The edge of a β-sheet poses a double chemical problem: its backbone polar groups need hydrogen-bond partners once water is displaced, and the side chains around it need neighbors of matching shape and polarity. The site considered here is such an edge, flanked by helices, on a C-type lectin domain-containing protein from the stickleback Gasterosteus aculeatus aculeatus. All structures and binding effects below come from a model, with no experiment behind them.

Target sequence: MFRCSCYLLSTRDGSWENGRKDCRDQGADLVIIDSLEEQKFLSNFTTSRSWFGLSDKDIEGTWKWIDGTPLTAAYWYRDANVVEPNNEGGGSIEGEDCADIEPKPNPQYSWNDLSCNFALRWICEKLA

Starting 63-residue minibinder: MLKVELVEKVGDKYYKVPVKEKDIKEVKKLLKKFFTEEQIKNLAKNKFPLALVNGNKIYFVEL

Modelled complex:
């Protein structure tokens, strides 16, 4: 069921790149969410919007995990009026977006896309 | 000062459970499994909150 894993939960805000550097300085990296179980855990225990290890920085509009694997299962925010990632109609303000997770009652729809320059908390992961 | 909170997952629910001396020993063992002593010192210096997951037990740790 569960692998042995460690999550580091930042207490300060920074850009996606600042968060990734901080994770790597601690011997970890931004979290890769690879199961519904992990998604539910992070959504339930995150206290504020937080960066994780997903971006479209390599190829604009193409989301990849920090280990280079493509996005498959996703938990983007959605409701009757809005579906993330939302780069339609109004266009993306910047070509580089990063993903963040919200602490919400709807863990399966908790991801947002946001310019990588915004300051958020971040979540690191280190695997055994 | 090591602070530990223990949460146990039962099915889809999470329950706070009293922390015992054996749980503190387990947390110290897990920390050494993931991090070198130097890394642990840096985590403590920066007061980086941790969640250590092992099976259905989740340890929330402040070093």
């Amino acid at each position: 069921m569960f692998r042995c894993s460690c999550y580091l939960l930042s207490t300060r805000d920074g850009s996606w790149e600042n968060g990734r550097k901080d994770c790597r300085d601690q011997g970890a990296d931004l979290v890769i969410i690879d199961s519904l179980e992990e998604q539910k855990f992070l959504s339930n225990f995150t206290t504020s919007r937080s960066w994780f290890g997903l971006s479209d920085k390599d190829i604009e509009g193409t989301w990849k995990w920090i280990d280079g694997t493509p996005l498959t299962a996703a938990y983007w925010y959605r409701d009757a009026n809005v579906v993330e990632p939302n780069n339609e109609g109004g266009g993306s303000i910047e070509g580089e977006d990063c993903a963040d997770i919200e602490p919400k009652p709807n863990p399966q729809y908790s991801w947002n896309d946001l310019s990588c320059n915004f300051a958020l908390r971040w979540i690191c992961e280190k695997l055994a | 000062m090591l602070k530990v909170e223990l949460v146990e997952k039962v099915g889809d629910k999470y329950y706070k459970v009293p922390v015992k001396e054996k749980d503190i020993k387990e947390v110290k063992k897990l920390l050494k499994k993931f991090f070198t002593e130097e890394q642990i010192k840096n985590l403590a210096k920066n007061k980086f909150p941790l969640a250590l997951v092992n099976g259905n037990k989740i340890y929330f740790v402040e070093l």

Initially, the binder's third strand pairs with target Ser5, Tyr7 and Leu9. Each trial mutates the baseline, the best binder so far.

## Trial 1

Tyr14 to Phe, Lys33 to Asn and Leu52 to Phe leave computed binding about level. Binder positions 14 and 52 keep their respective partners, target Phe45 and Cys6, while position 33 lets go of target Ala128. These exchanges appear tolerated, but the baseline stays.

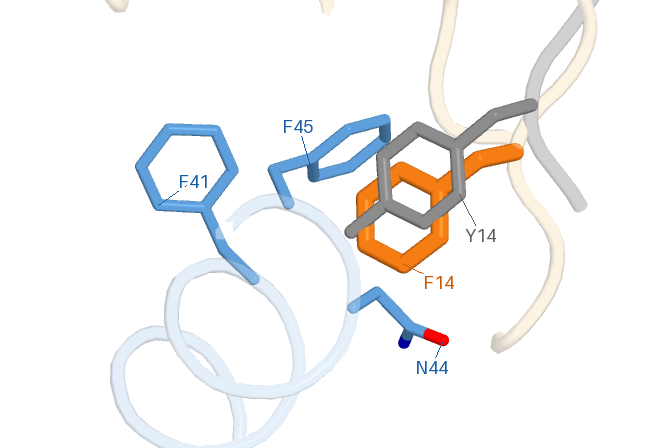
Tyr14 to Phe near target Phe41, Asn44 and Phe45, with the old side chain gray, the new one orange and target residues blue. In every panel, a dashed line is a polar contact in that particular model; only those that persist from model to model count as bonds in the text.

## Trial 2

With Phe34 to Met and Leu50 to Ile, the design is predicted to bind about as well, and neither is kept. In the first helix, Met34 retains most of the ring's contacts and the backbone hydrogen bond to target Lys126. Ile50, like leucine, rests on target Leu8. Both mutations preserve nonpolar character.

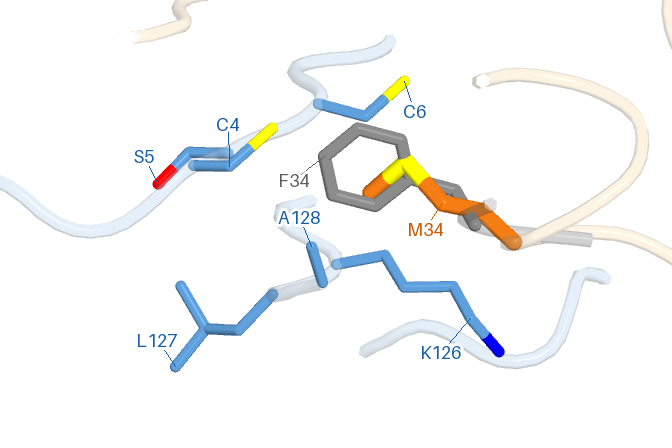
Phe34 to Met beside target Cys4, Ser5, Cys6 and Lys126 to Ala128.

## Trial 3

Pro49 to Gln gives a better predicted binder and becomes the baseline. This third-strand residue keeps its backbone bond to target Leu9 and stops leaning on target Thr11, which now hydrogen-bonds to the backbone of binder Lys47. Removing the proline ring may let the strand's entrance settle more comfortably.

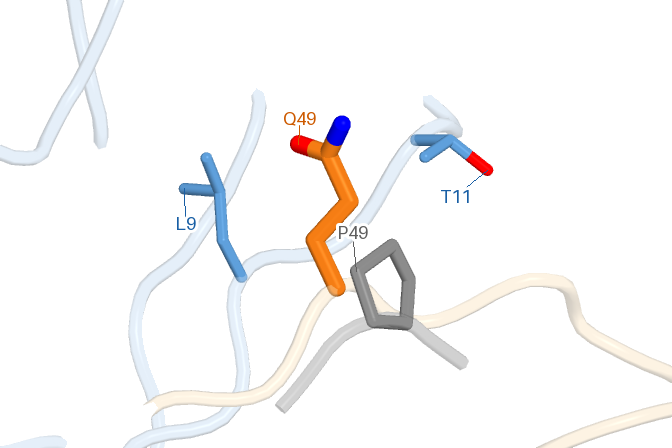
Pro49 to Gln beside target Leu9 and Thr11.

## Trial 4

Gln39 to Tyr, Ala51 to Ser and Gly55 to Val send computed binding sharply down and are discarded. The model cannot place this binder reliably. Previously, binder Gln39 grazed target Gln26, Ala51 paired with target Tyr7, and Gly55 had no stable partner. Added bulk, a polar group in the strand or a stiffer loop could each be responsible.

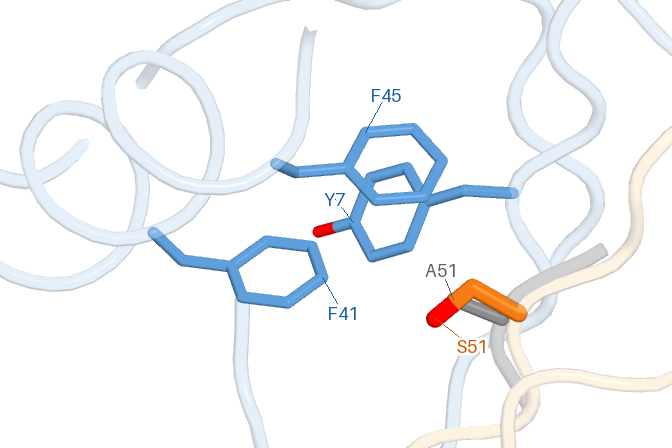
Ala51 to Ser with target Tyr7, Phe41 and Phe45.

## Trial 5

Phe34 to Gln with Gln39 to Met is about equal by the score, so the baseline stands. Binder residue 34 loses its side-chain packing around target Cys6 but keeps its backbone bond to target Lys126, and Met39 remains peripheral. The aromatic ring at 34 seems dispensable despite its broad footprint.

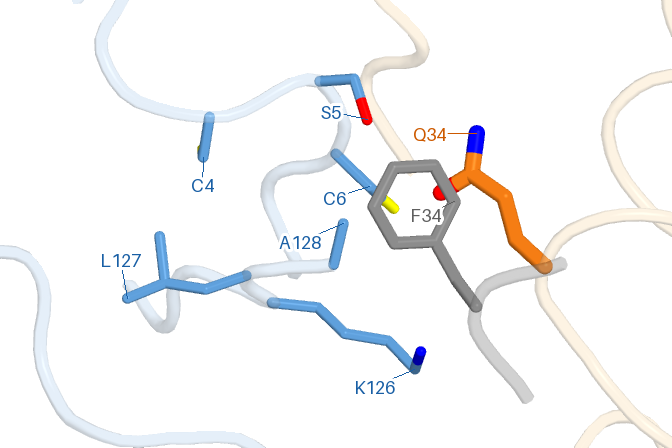
Phe34 to Gln beside target Cys4, Ser5, Cys6 and Lys126 to Ala128.

## Trial 6

Lys47 to Arg and Phe48 to Glu make a poorer predicted binder and are dropped. In this binder loop, Phe48 had covered target Leu8, Leu9, Ser10, Asp22 and Gln26. Glu48 abandons that packing and brings a negative charge near Asp22, a probable repulsion. Arg47 also lacks the backbone bond to target Thr11, so the cost may be shared.

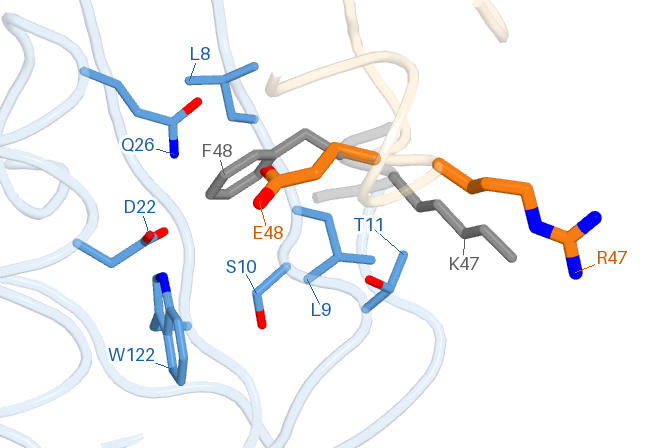
Phe48 to Glu and Lys47 to Arg near target Leu8 to Thr11, Asp22, Gln26 and Trp122.

## Trial 7

After Asn42 to Gln, Gln49 to Asp and Leu50 to Asp, the design is predicted to bind far worse and is set aside. No dependable placement emerges. Binder Asn42 was marginal, but Gln49 paired with target Leu9 and Leu50 covered target Cys6 and Leu8. Aspartate forms strands poorly and is costly to bury, which plausibly explains the collapse.

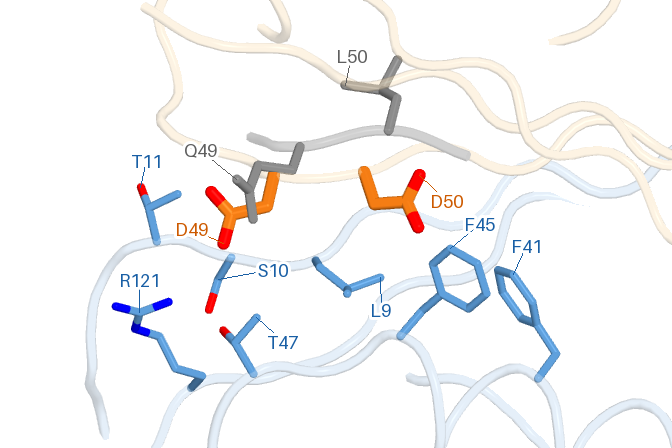
Gln49 to Asp and Leu50 to Asp with target Leu9 to Thr11, Phe41, Phe45, Thr47 and Arg121.

## Trial 8

Tyr14 to Arg and Ala51 to Met hardly move computed binding and are not retained. Binder Arg14 hydrogen-bonds to the backbone of target Asn44, and Met51 reaches beyond target Tyr7 to Leu9, Phe41 and Phe45. There is evidently room for a longer side chain, though the added contact brings no net benefit.

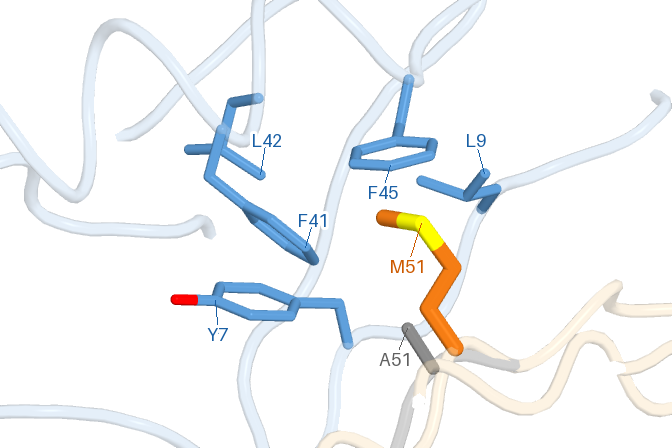
Ala51 to Met among target Tyr7, Leu9, Phe41, Leu42 and Phe45.

## Trial 9

Phe48 to Gly is inferior by the score and is rejected. Binder residue 48 loses all steady contact with the patch around target Leu8 and Asp22, and Lys47 loses its bond to target Thr11. This single mutation suggests that the ring matters, both as a cover and perhaps as a brace for the loop.

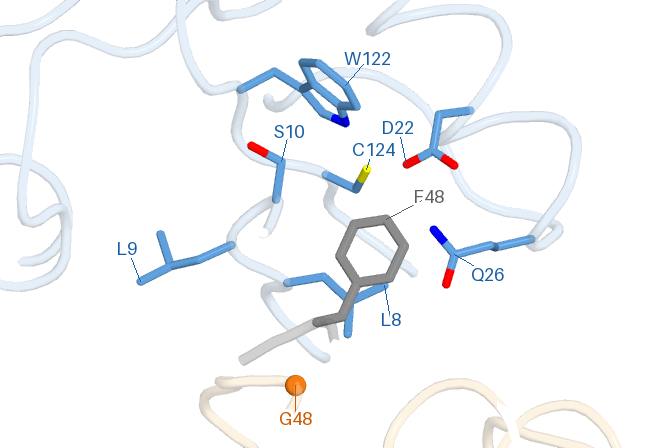
Phe48 to Gly facing target Leu8 to Ser10, Asp22, Gln26, Trp122 and Cys124.

## Trial 10

Asn42 to His and Asn46 to Gln, both in the second helix, yield an equivalent predicted binder, and the baseline is unchanged. Binder His42 still only brushes target Gln26, while Gln46 gains a backbone hydrogen bond involving target Arg12. At the rim, such a bond probably just replaces one with water.

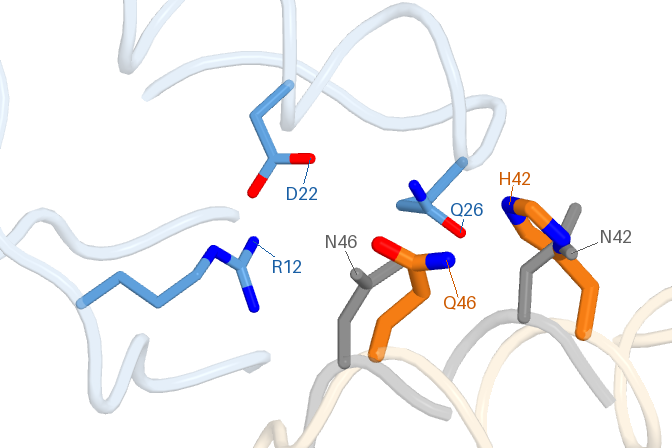
Asn46 to Gln and Asn42 to His near target Arg12, Asp22 and Gln26.

## Trial 11

Computed binding goes up with Phe48 to Trp and Asn54 to Tyr, and both enter the baseline. Binder Trp48 keeps the phenylalanine's partners and extends to target Trp122 and Cys124, while Tyr54 sits on target Cys4 as asparagine did. The indole's fuller coverage is an attractive explanation, but neither mutation is tested alone.

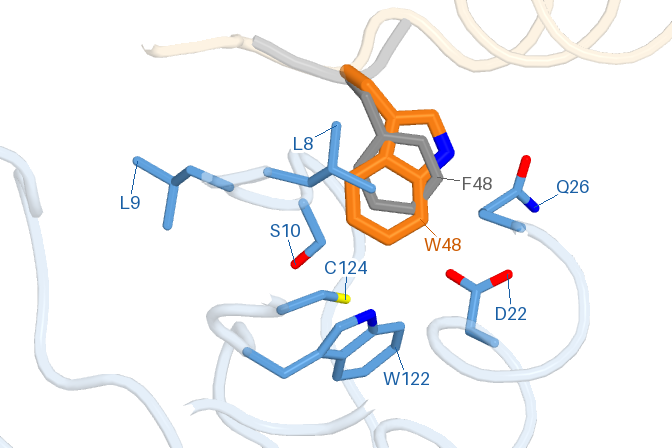
Phe48 to Trp facing target Leu8 to Ser10, Asp22, Gln26, Trp122 and Cys124.

## Trial 12

Gln39 to Tyr alone is predicted to bind much worse and is not adopted. The tyrosine hydrogen-bonds to target Gln26 and the backbone of target Asp25, yet binder Phe34 and Asn46 lose their backbone bonds to target Lys126 and Thr11. The rigid ring may displace the binder, and it could also have contributed to the result of trial 4.

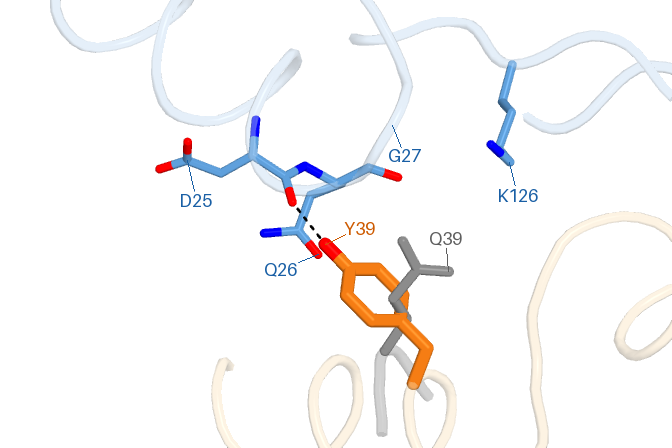
Gln39 to Tyr near target Asp25, Gln26, Gly27 and Lys126.

## Trial 13

Ala51 to Arg leaves computed binding essentially where it was, so alanine stays. Binder Arg51 preserves pairing with target Tyr7, lies along Tyr7 and Leu9, and hydrogen-bonds to the backbone of target Phe45. Contacts lost elsewhere, including binder Leu43 against target Leu8, may offset these gains.

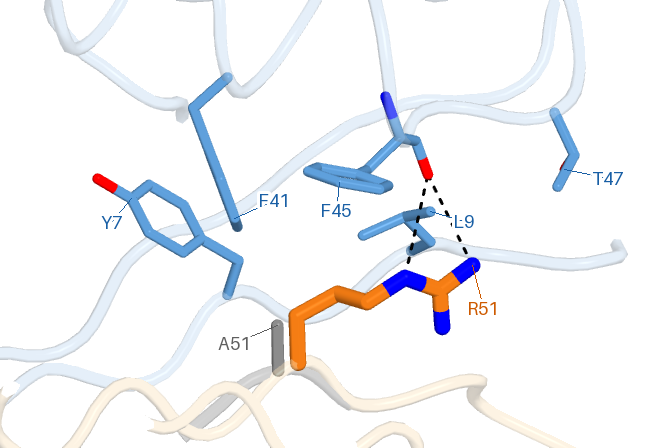
Ala51 to Arg among target Tyr7, Leu9, Phe41, Phe45 and Thr47.

## Trial 14

Phe35 to Glu produces a poorer predicted binder and is abandoned. In the loop between the binder's helices, Glu35 forms a salt bridge with target Lys126 and a hydrogen bond to target Gln26, but no longer covers target Cys6 and Leu8. The polar gains apparently cannot repay the lost hydrophobic burial.

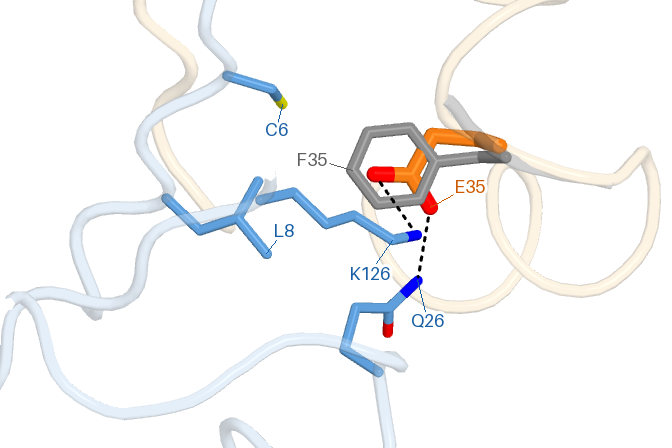
Phe35 to Glu near target Cys6, Leu8, Gln26 and Lys126.

## Trial 15

With Leu50 to Phe, computed binding goes down steeply, and leucine remains. The ring keeps target Leu8 but loses Cys6, and binder Lys47 and Gln49 disengage from target Thr11. These modest changes do not explain so large a drop; the ring may fit poorly beside the paired strands.

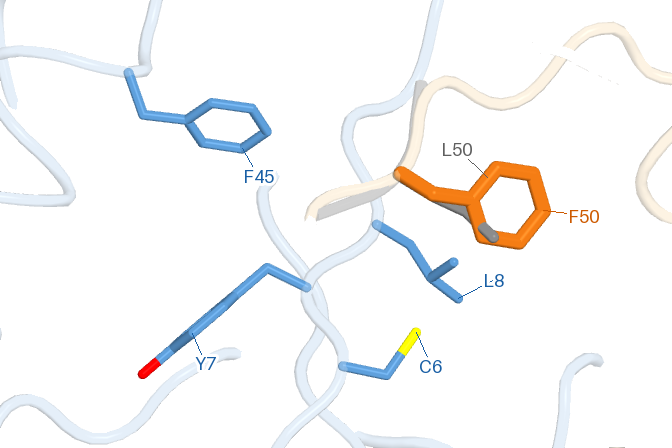
Leu50 to Phe with target Cys6, Tyr7, Leu8 and Phe45.

## Trial 16

Leu2 to Ile, Phe34 to Leu and Leu50 to Ile are together superior by the score and are carried forward. Binder Ile2 has no stable target partner. Leu34 covers less than phenylalanine but keeps the backbone bond to target Lys126, and Ile50 stays on target Leu8. Binder Leu30 now meets target Cys4, and Gln49 hydrogen-bonds to target Arg121. Subtle repacking may be responsible, though no single mutation can be credited.

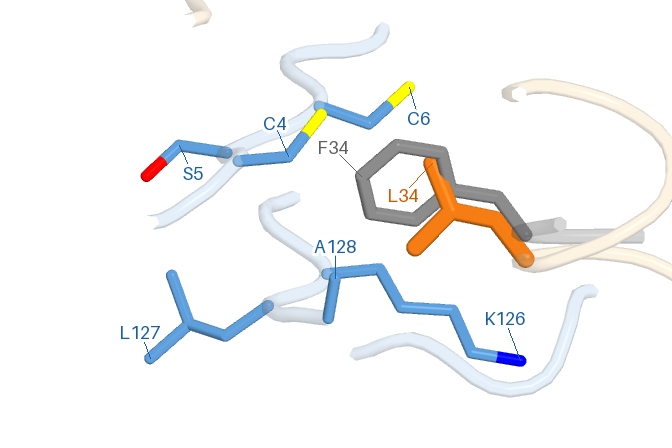
Phe34 to Leu beside target Cys4, Ser5, Cys6 and Lys126 to Ala128.

## Trial 17

Lys47 to Val, Leu52 to Asp and Val53 to Ala give a far poorer predicted binder and are not kept. The docking becomes uncertain. Binder Leu52 had covered target Cys6, and Val53 had paired with target Ser5 while touching Tyr7 and Phe41. Charging one and shortening the other probably undermines the strand, though Val47 may contribute.

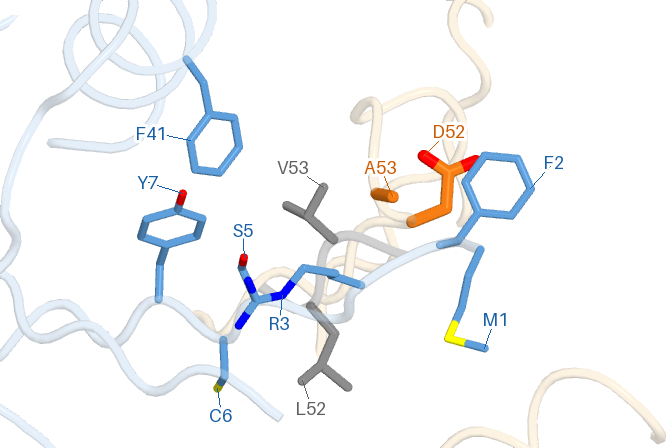
Val53 to Ala and Leu52 to Asp, overlaid on the earlier design's pose, near target Met1 to Arg3, Ser5 to Tyr7 and Phe41.

## Trial 18

Trp48 to His with Tyr54 to Val is predicted to bind worse, and the baseline holds. Binder His48 hydrogen-bonds to target Asp22 but gives up the indole's broad packing. Val54 scarcely reaches target Cys4, whereas tyrosine covered Phe2, Arg3 and Cys4. Either loss of aromatic surface could account for the decline.

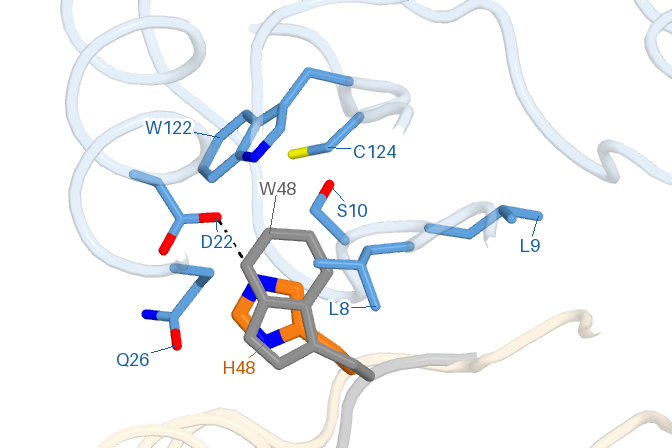
Trp48 to His facing target Leu8 to Ser10, Asp22, Gln26, Trp122 and Cys124.

## Final design

The best design comes from trial 16 and carries Ile2, Leu34, Trp48, Gln49, Ile50 and Tyr54. It is predicted to bind far better than the start, with a confidently modelled interface.

Final sequence: MIKVELVEKVGDKYYKVPVKEKDIKEVKKLLKKLFTEEQIKNLAKNKWQIALVYGNKIYFVEL

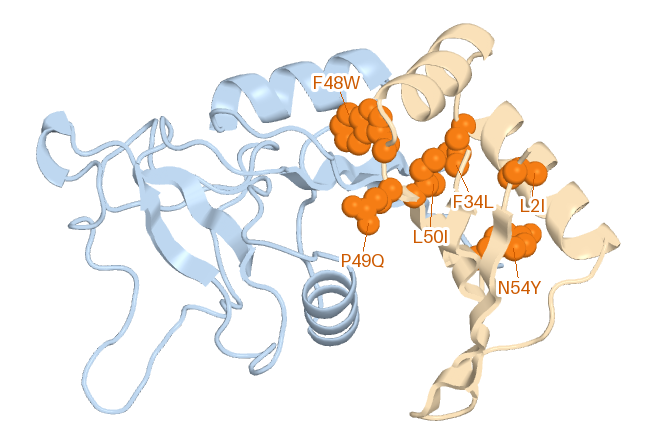
The final complex, with the target pale blue, the binder pale orange and side chains that differ from the start as orange spheres.

## What the target asks of a binder

The predictions favor an intact binder strand whose residues 49, 51 and 53 pair with target Leu9, Tyr7 and Ser5. Glutamine is preferred to proline at 49, leucine or isoleucine suits 50, and 52 and 53 are best left hydrophobic. Around this strand, the favored binder has a large aromatic at 48, reaching from target Leu8 toward Trp122, and phenylalanine at 35 over target Cys6 and Leu8. Tyrosine at 54 accompanies the best designs, although its own contribution is unresolved. Binder positions 14, 34 and 51 accept varied side chains.

The predictions disfavor tyrosine at binder position 39, phenylalanine at 50, glutamate at 35 and glycine at 48. Combinations that put an acid at 48 or aspartate in the pairing strand also fare badly. New hydrogen bonds and salt bridges are not expected to compensate for uncovering the target's nonpolar surface.